Mutations in a nanobody designed against a Chitinophagaceae thioredoxin family protein

Target sequence: MPKQITTEEFQTKVTESKFLCVVKFKTKWSGASQIVEPFYKELSITYRGVANFFIVDTEHDNSLAERFGIMELPTILLFKKGTVVDHTIGLTSKQLLIEKIEHALFDNTDEKTN

Starting nanobody, numbered sequentially along the chain: EVQLQASGGGLVQAGGSLRLSCAASRSIAGMVLMGWYRQAPGKQRELVASINSDDITYYPDSVKGRFAISRDNAENTVYLQMNSLKPEDTAVYYCNTLDSDGRAFWGQGTQVTVSS

Here is the predicted structure of the unmutated complex.
Amino acid sequence: MPKQITTEEFQTKVTESKFLCVVKFKTKWSGASQIVEPFYKELSITYRGVANFFIVDTEHDNSLAERFGIMELPTILLFKKGTVVDHTIGLTSKQLLIEKIEHALFDNTDEKTN
Amino acid sequence: EVQLQASGGGLVQAGGSLRLSCAASRSIAGMVLMGWYRQAPGKQRELVASINSDDITYYPDSVKGRFAISRDNAENTVYLQMNSLKPEDTAVYYCNTLDSDGRAFWGQGTQVTVSS
């Protein structure tokens, strides 16, 4: 299941993680978030053990959203080794998110070092 | 360290079938994600099938219903059954695995050529 995290938790849970981190920025009430949420939960189960799924609620603390220049919600950022490697903005599909997650997990860019 | 050996490619007529095999040099029971990618000349490598440790599978729409991924932990092998092949399925096919530490391993490719 996706875990809601705070700004304080972000460093240890995301930045320092050796796993791919999928981070959804949201507010409490959004039609687009209602469409995304069911498959976000499903994918957190599908990729357990290889990717960590998080939620950042921006309603009371938007400092992370400001840090990453997020202008539209929901936005999903993919983090690998502490850096953003991909994203979606607004309404997205389950298929598109799967393709981005799989690409990030097996990205040749991370494997180009000998 | 895991070495992966993909095999089973070849020349087949459109509408035909092939089964690809990806043999691992050690147990795949500890692998949390396994998959097949393909790359046609001049195109980017694309995902065609994946399977996780709970046997949950994913296929993009371009191959859904025609391709099936499976694994056999006893043989340390991942398979891709390809049915109803089309000329656009022509590509080099690569298998990959991801271990519990997030390390990715790629096999050498096997060529699949589908003629009309």
């Amino acid at each position: 299941m996706p875990k809601q995290i705070t700004t304080e938790e972000f460093q240890t849970k995301v930045t320092e993680s050796k796993f791919l981190c999928v981070v959804k920025f949201k507010t409490k009430w959004s039609g687009a978030s209602q469409i995304v949420e069911p498959f976000y939960k499903e994918l957190s189960i599908t990729y357990r053990g290889v990717a960590n799924f998080f939620i950042v609620d921006t309603e009371h603390d938007n400092s992370l959203a400001e840090r990453f220049g997020i202008m539209e919600l929901p936005t999903i950022l993919l983090f690998k080794k502490g850096t953003v490697v991909d994203h979606t903005i607004g309404l997205t599909s389950k298929q598109l998110l799967i393709e981005k997650i799989e690409h990030a997990l097996f990205d040749n860019t991370d494997e180009k070092t000998n | 360290e895991v070495q992966l050996q993909a095999s089973g490619g070849g020349l087949v007529q459109a509408g035909g079938s092939l089964r690809l095999s990806c043999a691992a040099s050690r147990s795949i029971a500890g692998m949390v994600l396994m998959g097949w990618y393909r790359q046609a000349p001049g195109k980017q490598r694309e995902l065609v099938a994946s399977i996780n440790s709970d046997d949950i599978t994913y296929y993009p729409d371009s191959v859904k219903g025609r391709f099936a991924i499976s694994r056999d932990n006893a043989e340390n092998t991942v398979y891709l059954q390809m049915n109803s092949l089309k000329p656009e399925d022509t590509a080099v096919y690569y298998c990959n695995t991801l271990d519990s530490d997030g390390r990715a391993f790629w096999g050498q490719g096997t060529q699949v050529t589908v003629s009309s």

All structures and binding outcomes described here are computational estimates, and none has been measured.

1. Y58→V/A104→K is predicted to impair binding severely relative to the starting design, the initial reference. In that design, Y58 in CDR2 rests on target Q95 and I98 and hydrogen-bonds to target E99, while A104 in CDR3 touches target F106. The mutant cannot be placed reliably. Valine's shorter reach, or a charge beside the phenyl ring, could be responsible.

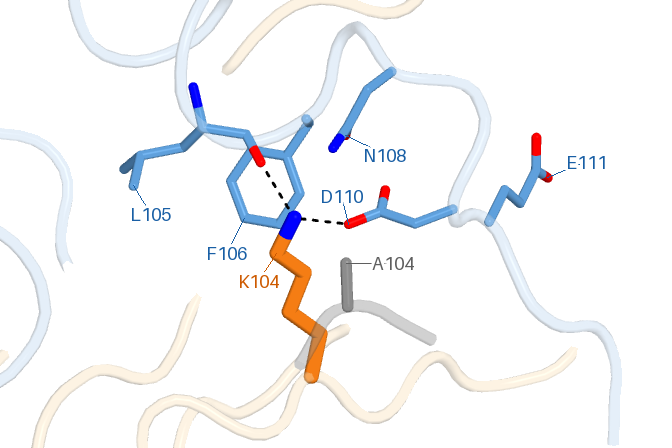
A104→K near target L105 and F106, with the old side chain gray, the new one orange and target residues blue. Each close-up shows one of several predicted models, with close polar atoms joined by dashes; only those that persist from model to model count as bonds in the text.

2. L33→Y/D54→W is predicted to improve binding. In CDR1, L33 contacted target Y47 and F106; tyrosine contacts target V50, E102 and F106 and hydrogen-bonds to that glutamate. In CDR2, tryptophan replaces a salt bridge to target R48 with packing on R48 and G49, plausibly suiting a flat patch of loop. The pose shifts: binder Y37 gains a hydrogen bond to target E102 and binder I56 reaches target I45, while binder S50 and Y58 lose hydrogen bonds. Both mutations enter the reference.

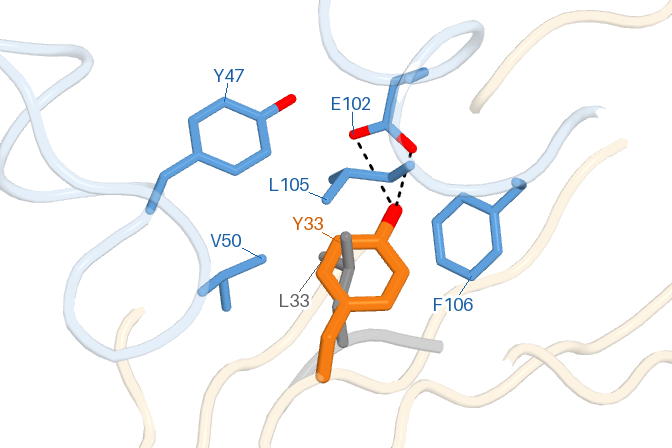
L33→Y among target Y47, V50, E102 and F106.

3. With N52→A/Y58→S, predicted binding is greatly reduced, and no dependable pose emerges. N52 in CDR2 hydrogen-bonds to the backbone of target T46 and R48, which alanine's methyl group cannot do. Serine probably also leaves uncovered the surface of target T46 and I98 where Y58 now lies.

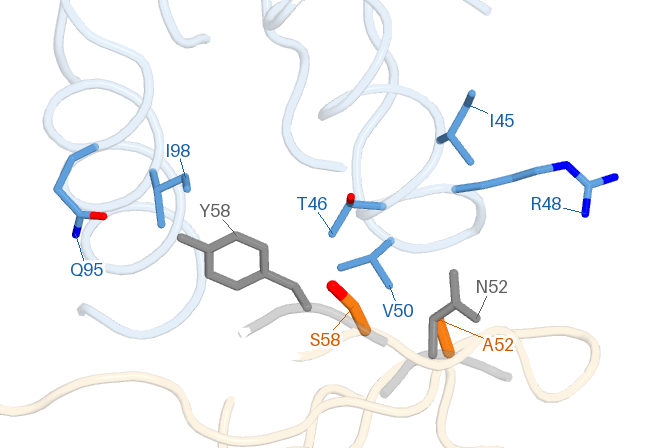
N52→A and Y58→S near target T46, R48 and I98.

4. I56→P/L98→F/A104→F is predicted to destabilize the complex markedly, leaving its arrangement uncertain. I56 touches target I45, and the CDR3 residues L98 and A104 both meet target F106, with L98 also reaching target L105. Two added rings may overcrowd this patch, and proline may distort CDR2.

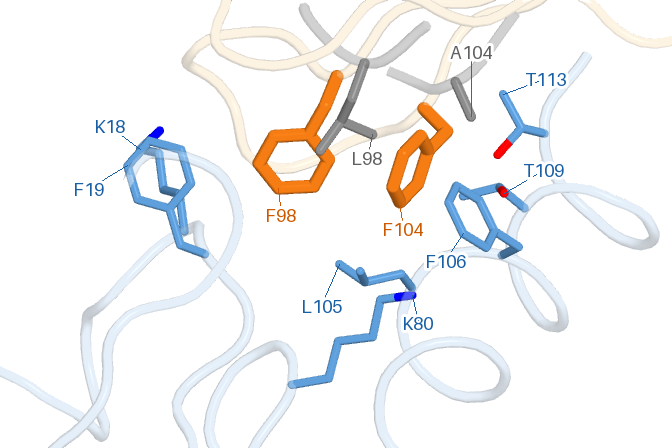
A104→F and L98→F near target F19, L105 and F106.

5. For N96→K/L98→F, predicted binding falls sharply. Both CDR3 residues lie against target F106 in the reference, but the mutant has no trustworthy pose. A long, charged lysine and a rigid phenylalanine may fit poorly where smaller, neutral side chains enclosed the target's ring.

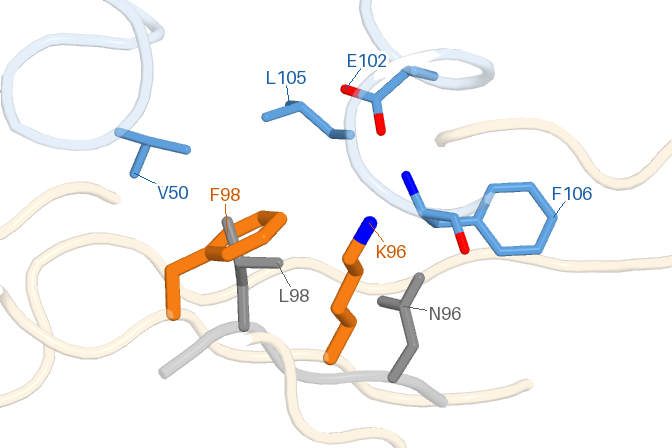
L98→F and N96→K around target L105 and F106.

6. Y33→L/W54→E is predicted to impair binding. Leucine keeps target V50 and F106 but gives up the contact and hydrogen bond with target E102. Glutamate forms a salt bridge with target R48 in place of tryptophan's packing, and binder I56 leaves target I45. The ion pair apparently does not offset these losses in this background.

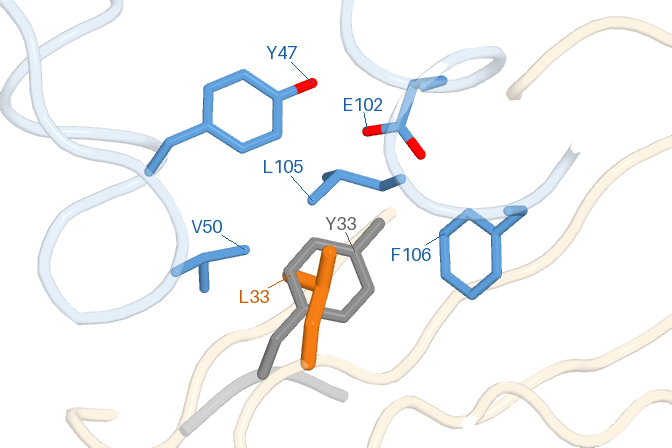
Y33→L beside target V50, E102 and F106.

7. Y33→R/N52→K/A104→S is predicted to weaken binding greatly, and the model cannot settle on a pose. Arginine brings a charge to where Y33 covered target V50 and F106. Lysine may miss the backbone bonds made by N52 and repel target R48, while serine makes another neighbor of target F106 polar. Their effects cannot be separated.

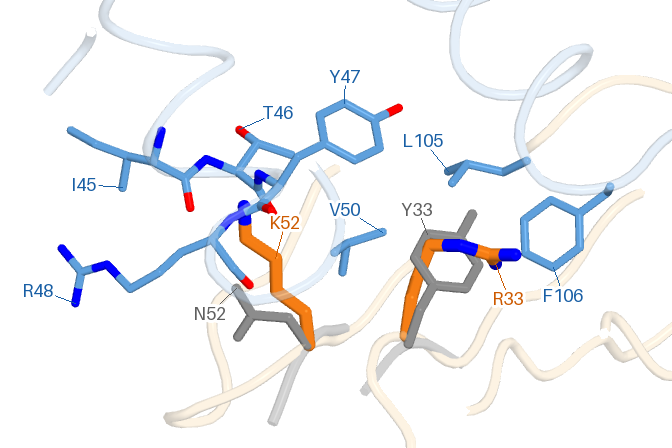
Y33→R and N52→K near target T46, R48 and F106, with the mutant superimposed on the reference pose.

8. A large loss of binding is predicted for Y33→H/N52→H/T97→I, again without a reliable pose. Histidine may be too short to reproduce the bond from Y33 to target E102, yet too bulky to replace N52 against the target backbone. T97 in CDR3 only grazes target F106, so its contacts offer little explanation.

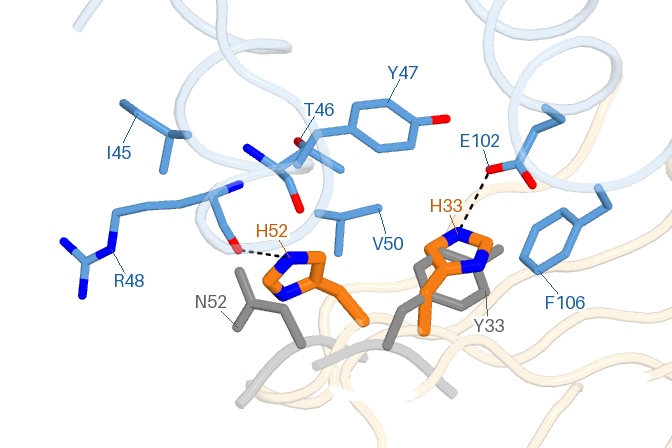
Y33→H and N52→H near target T46, R48, V50 and E102.

9. Y33→L/M34→S/W54→E is predicted to stabilize the complex. Leucine loses the bond to target E102 but contacts target Y47, V50 and F106, and glutamate again pairs with target R48. This mutant differs from mutant 6 only by M34→S, which therefore accounts for the opposite outcome. Neither methionine nor serine at this CDR1 position touches the target consistently, so the effect is presumably indirect, perhaps through the seating of neighboring L33. All three mutations are carried into the reference.

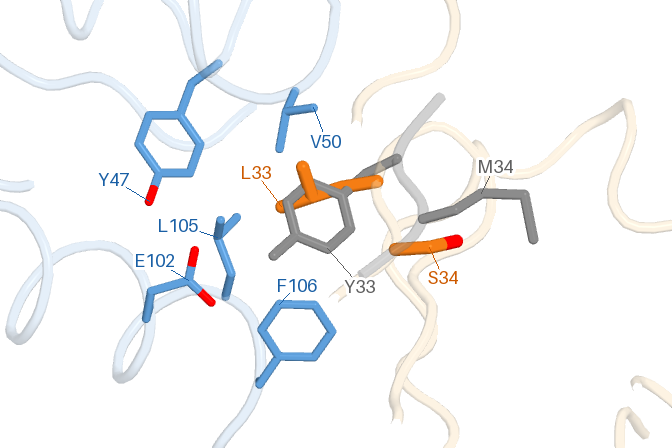
Y33→L and M34→S, shown with target Y47, V50 and F106.

10. With I56→L/Y58→M, predicted binding is strongly reduced. Leucine only brushes target I45 and T46, where isoleucine sat against I45. Methionine keeps tyrosine's contact with target I98 and reaches target T46 and Y47, but framework Y37 stops packing on target E102. Side-chain shape may matter more here than hydrophobicity alone.

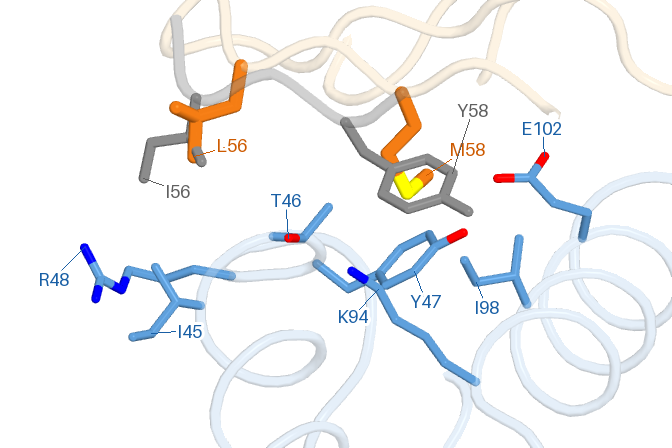
Y58→M and I56→L near target I45, T46, Y47 and I98.

11. L33→M/I56→L is predicted to impair binding heavily, and its pose is unresolved. Flexible methionine may fit target Y47, V50 and F106 less snugly than leucine. I56→L recurs from mutant 10, making the contact with target I45 a suspect, although neither mutant isolates it.

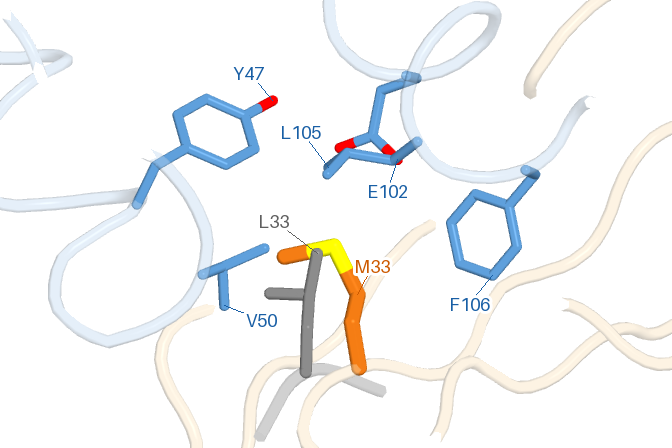
L33→M among target Y47, V50 and F106.

12. For E54→W/G102→Q, predicted binding is improved. Tryptophan again exchanges the salt bridge for packing on target R48 and G49. In CDR3, glycine scarcely reached target L105, whereas glutamine lies against target F19 and hydrogen-bonds to the backbone of target V50, plausibly anchoring the loop. Either mutation may contribute, and the reference takes both.

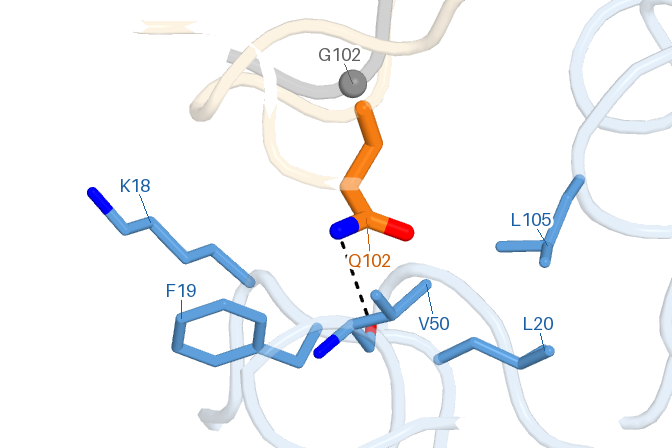
G102→Q beside target F19, V50 and L105.

13. Y58→W/Q102→M is predicted to destabilize the complex substantially. Tryptophan retains target I98 but loses target T46. Methionine touches target F19 and V50 but cannot make glutamine's backbone hydrogen bond. Extra nonpolar surface seems a poor exchange for these specific interactions.

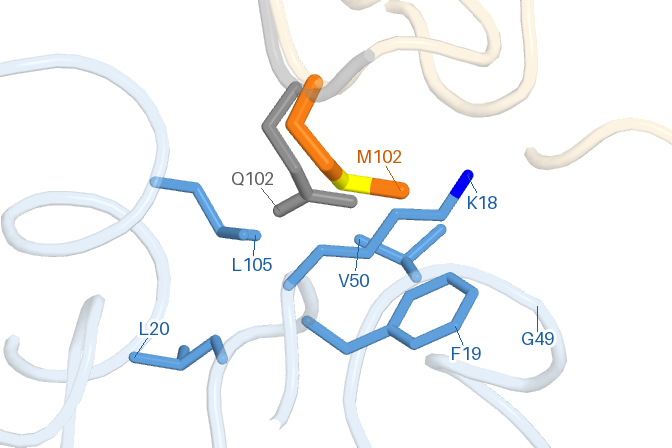
Q102→M beside target F19 and V50.

14. Predicted binding is reduced by W54→A/I56→V. Alanine makes no lasting contact where tryptophan covered target R48 and G49, and valine leaves target I45, only skimming target T46. Binder S50 regains a hydrogen bond to target E102, but binder Y37 loses its own, and L33 parts from target Y47 and V50. Trimming CDR2 thus appears to loosen neighboring contacts too.

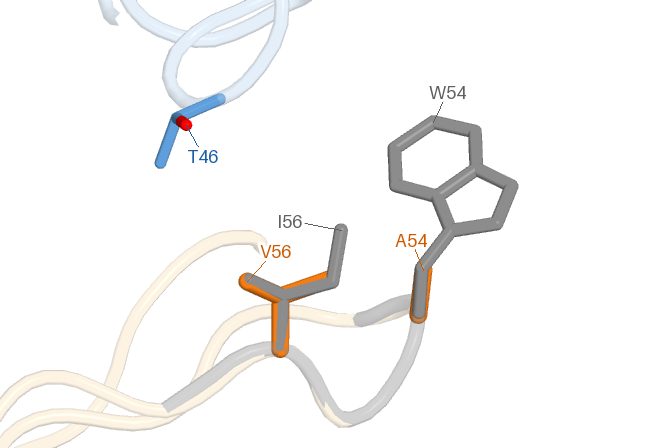
I56→V and W54→A with target T46, the reference nanobody superimposed on the mutant's pose.

15. L33→I/Y58→T is predicted to impair binding severely. Isoleucine keeps target Y47 and V50 but misses target F106. Threonine touches and hydrogen-bonds to target T46 but no longer reaches target I98. The new bond probably cannot compensate for two lost hydrophobic contacts.

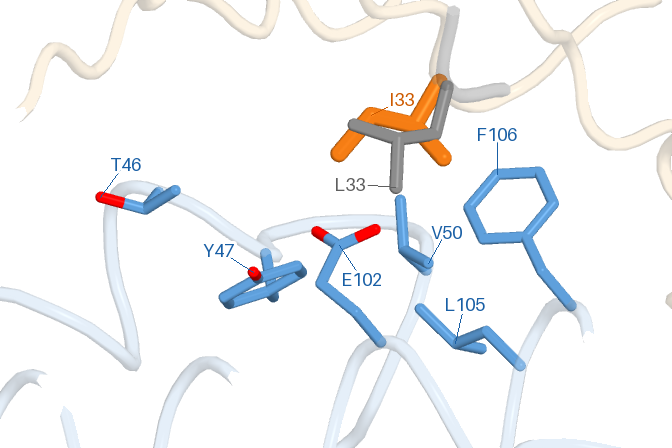
L33→I among target Y47, V50 and F106.

16. With N96→L/S100→E, predicted binding drops steeply. Leucine meets target F106 as asparagine did, and CDR3 position 100 remains peripheral, grazing target F19 instead of K18. Binder Y37 moves from target E102 to F106, losing its hydrogen bond, and L33 leaves target Y47, although Q102 gains a bond to the backbone of target L20. These rearrangements may explain more than the mutated residues' own contacts do.

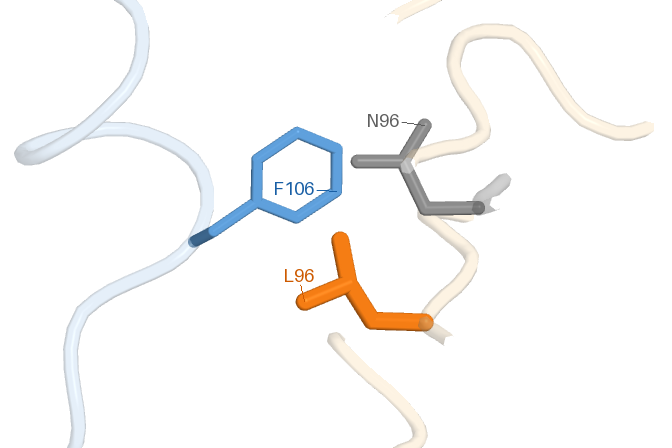
N96→L against target F106.

The best design overall is mutant 12, which differs from the start by M34→S/D54→W/G102→Q. Its predicted binding is much improved over the starting design, and its interface is modelled with moderate confidence.

Final sequence: EVQLQASGGGLVQAGGSLRLSCAASRSIAGMVLSGWYRQAPGKQRELVASINSWDITYYPDSVKGRFAISRDNAENTVYLQMNSLKPEDTAVYYCNTLDSDQRAFWGQGTQVTVSS

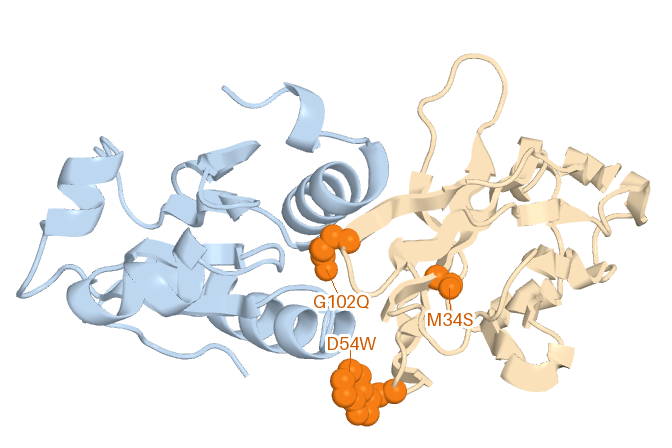
The final complex, with the target pale blue, the nanobody pale orange and side chains that differ from the start as orange spheres.

The predictions favor a close, uncharged enclosure of target F106, formed by binder L33, N96, L98, A104 and framework W106. Leucine at binder position 33 also spans target Y47 and V50; tyrosine is accommodated there too. Serine is preferred to methionine at position 34 in the one background that isolates it. Nearby, framework Y37 hydrogen-bonds to target E102, and framework R45 pairs with target D107.

Along target residues 45–50, the predictions favor backbone hydrogen bonds from binder N52 and Q102, isoleucine at 56 against target I45, and tyrosine at 58 bridging target T46 and I98. Binder position 54 appears to need a side chain that engages target R48, with tryptophan in the best design and glutamate also workable.

The changes to avoid are added charge or bulk around target F106, loss of the backbone-bonding amides, and replacement of binder I56 or Y58, even with similar residues. Because these mutations were made in combination, the preference at any single position remains an inference.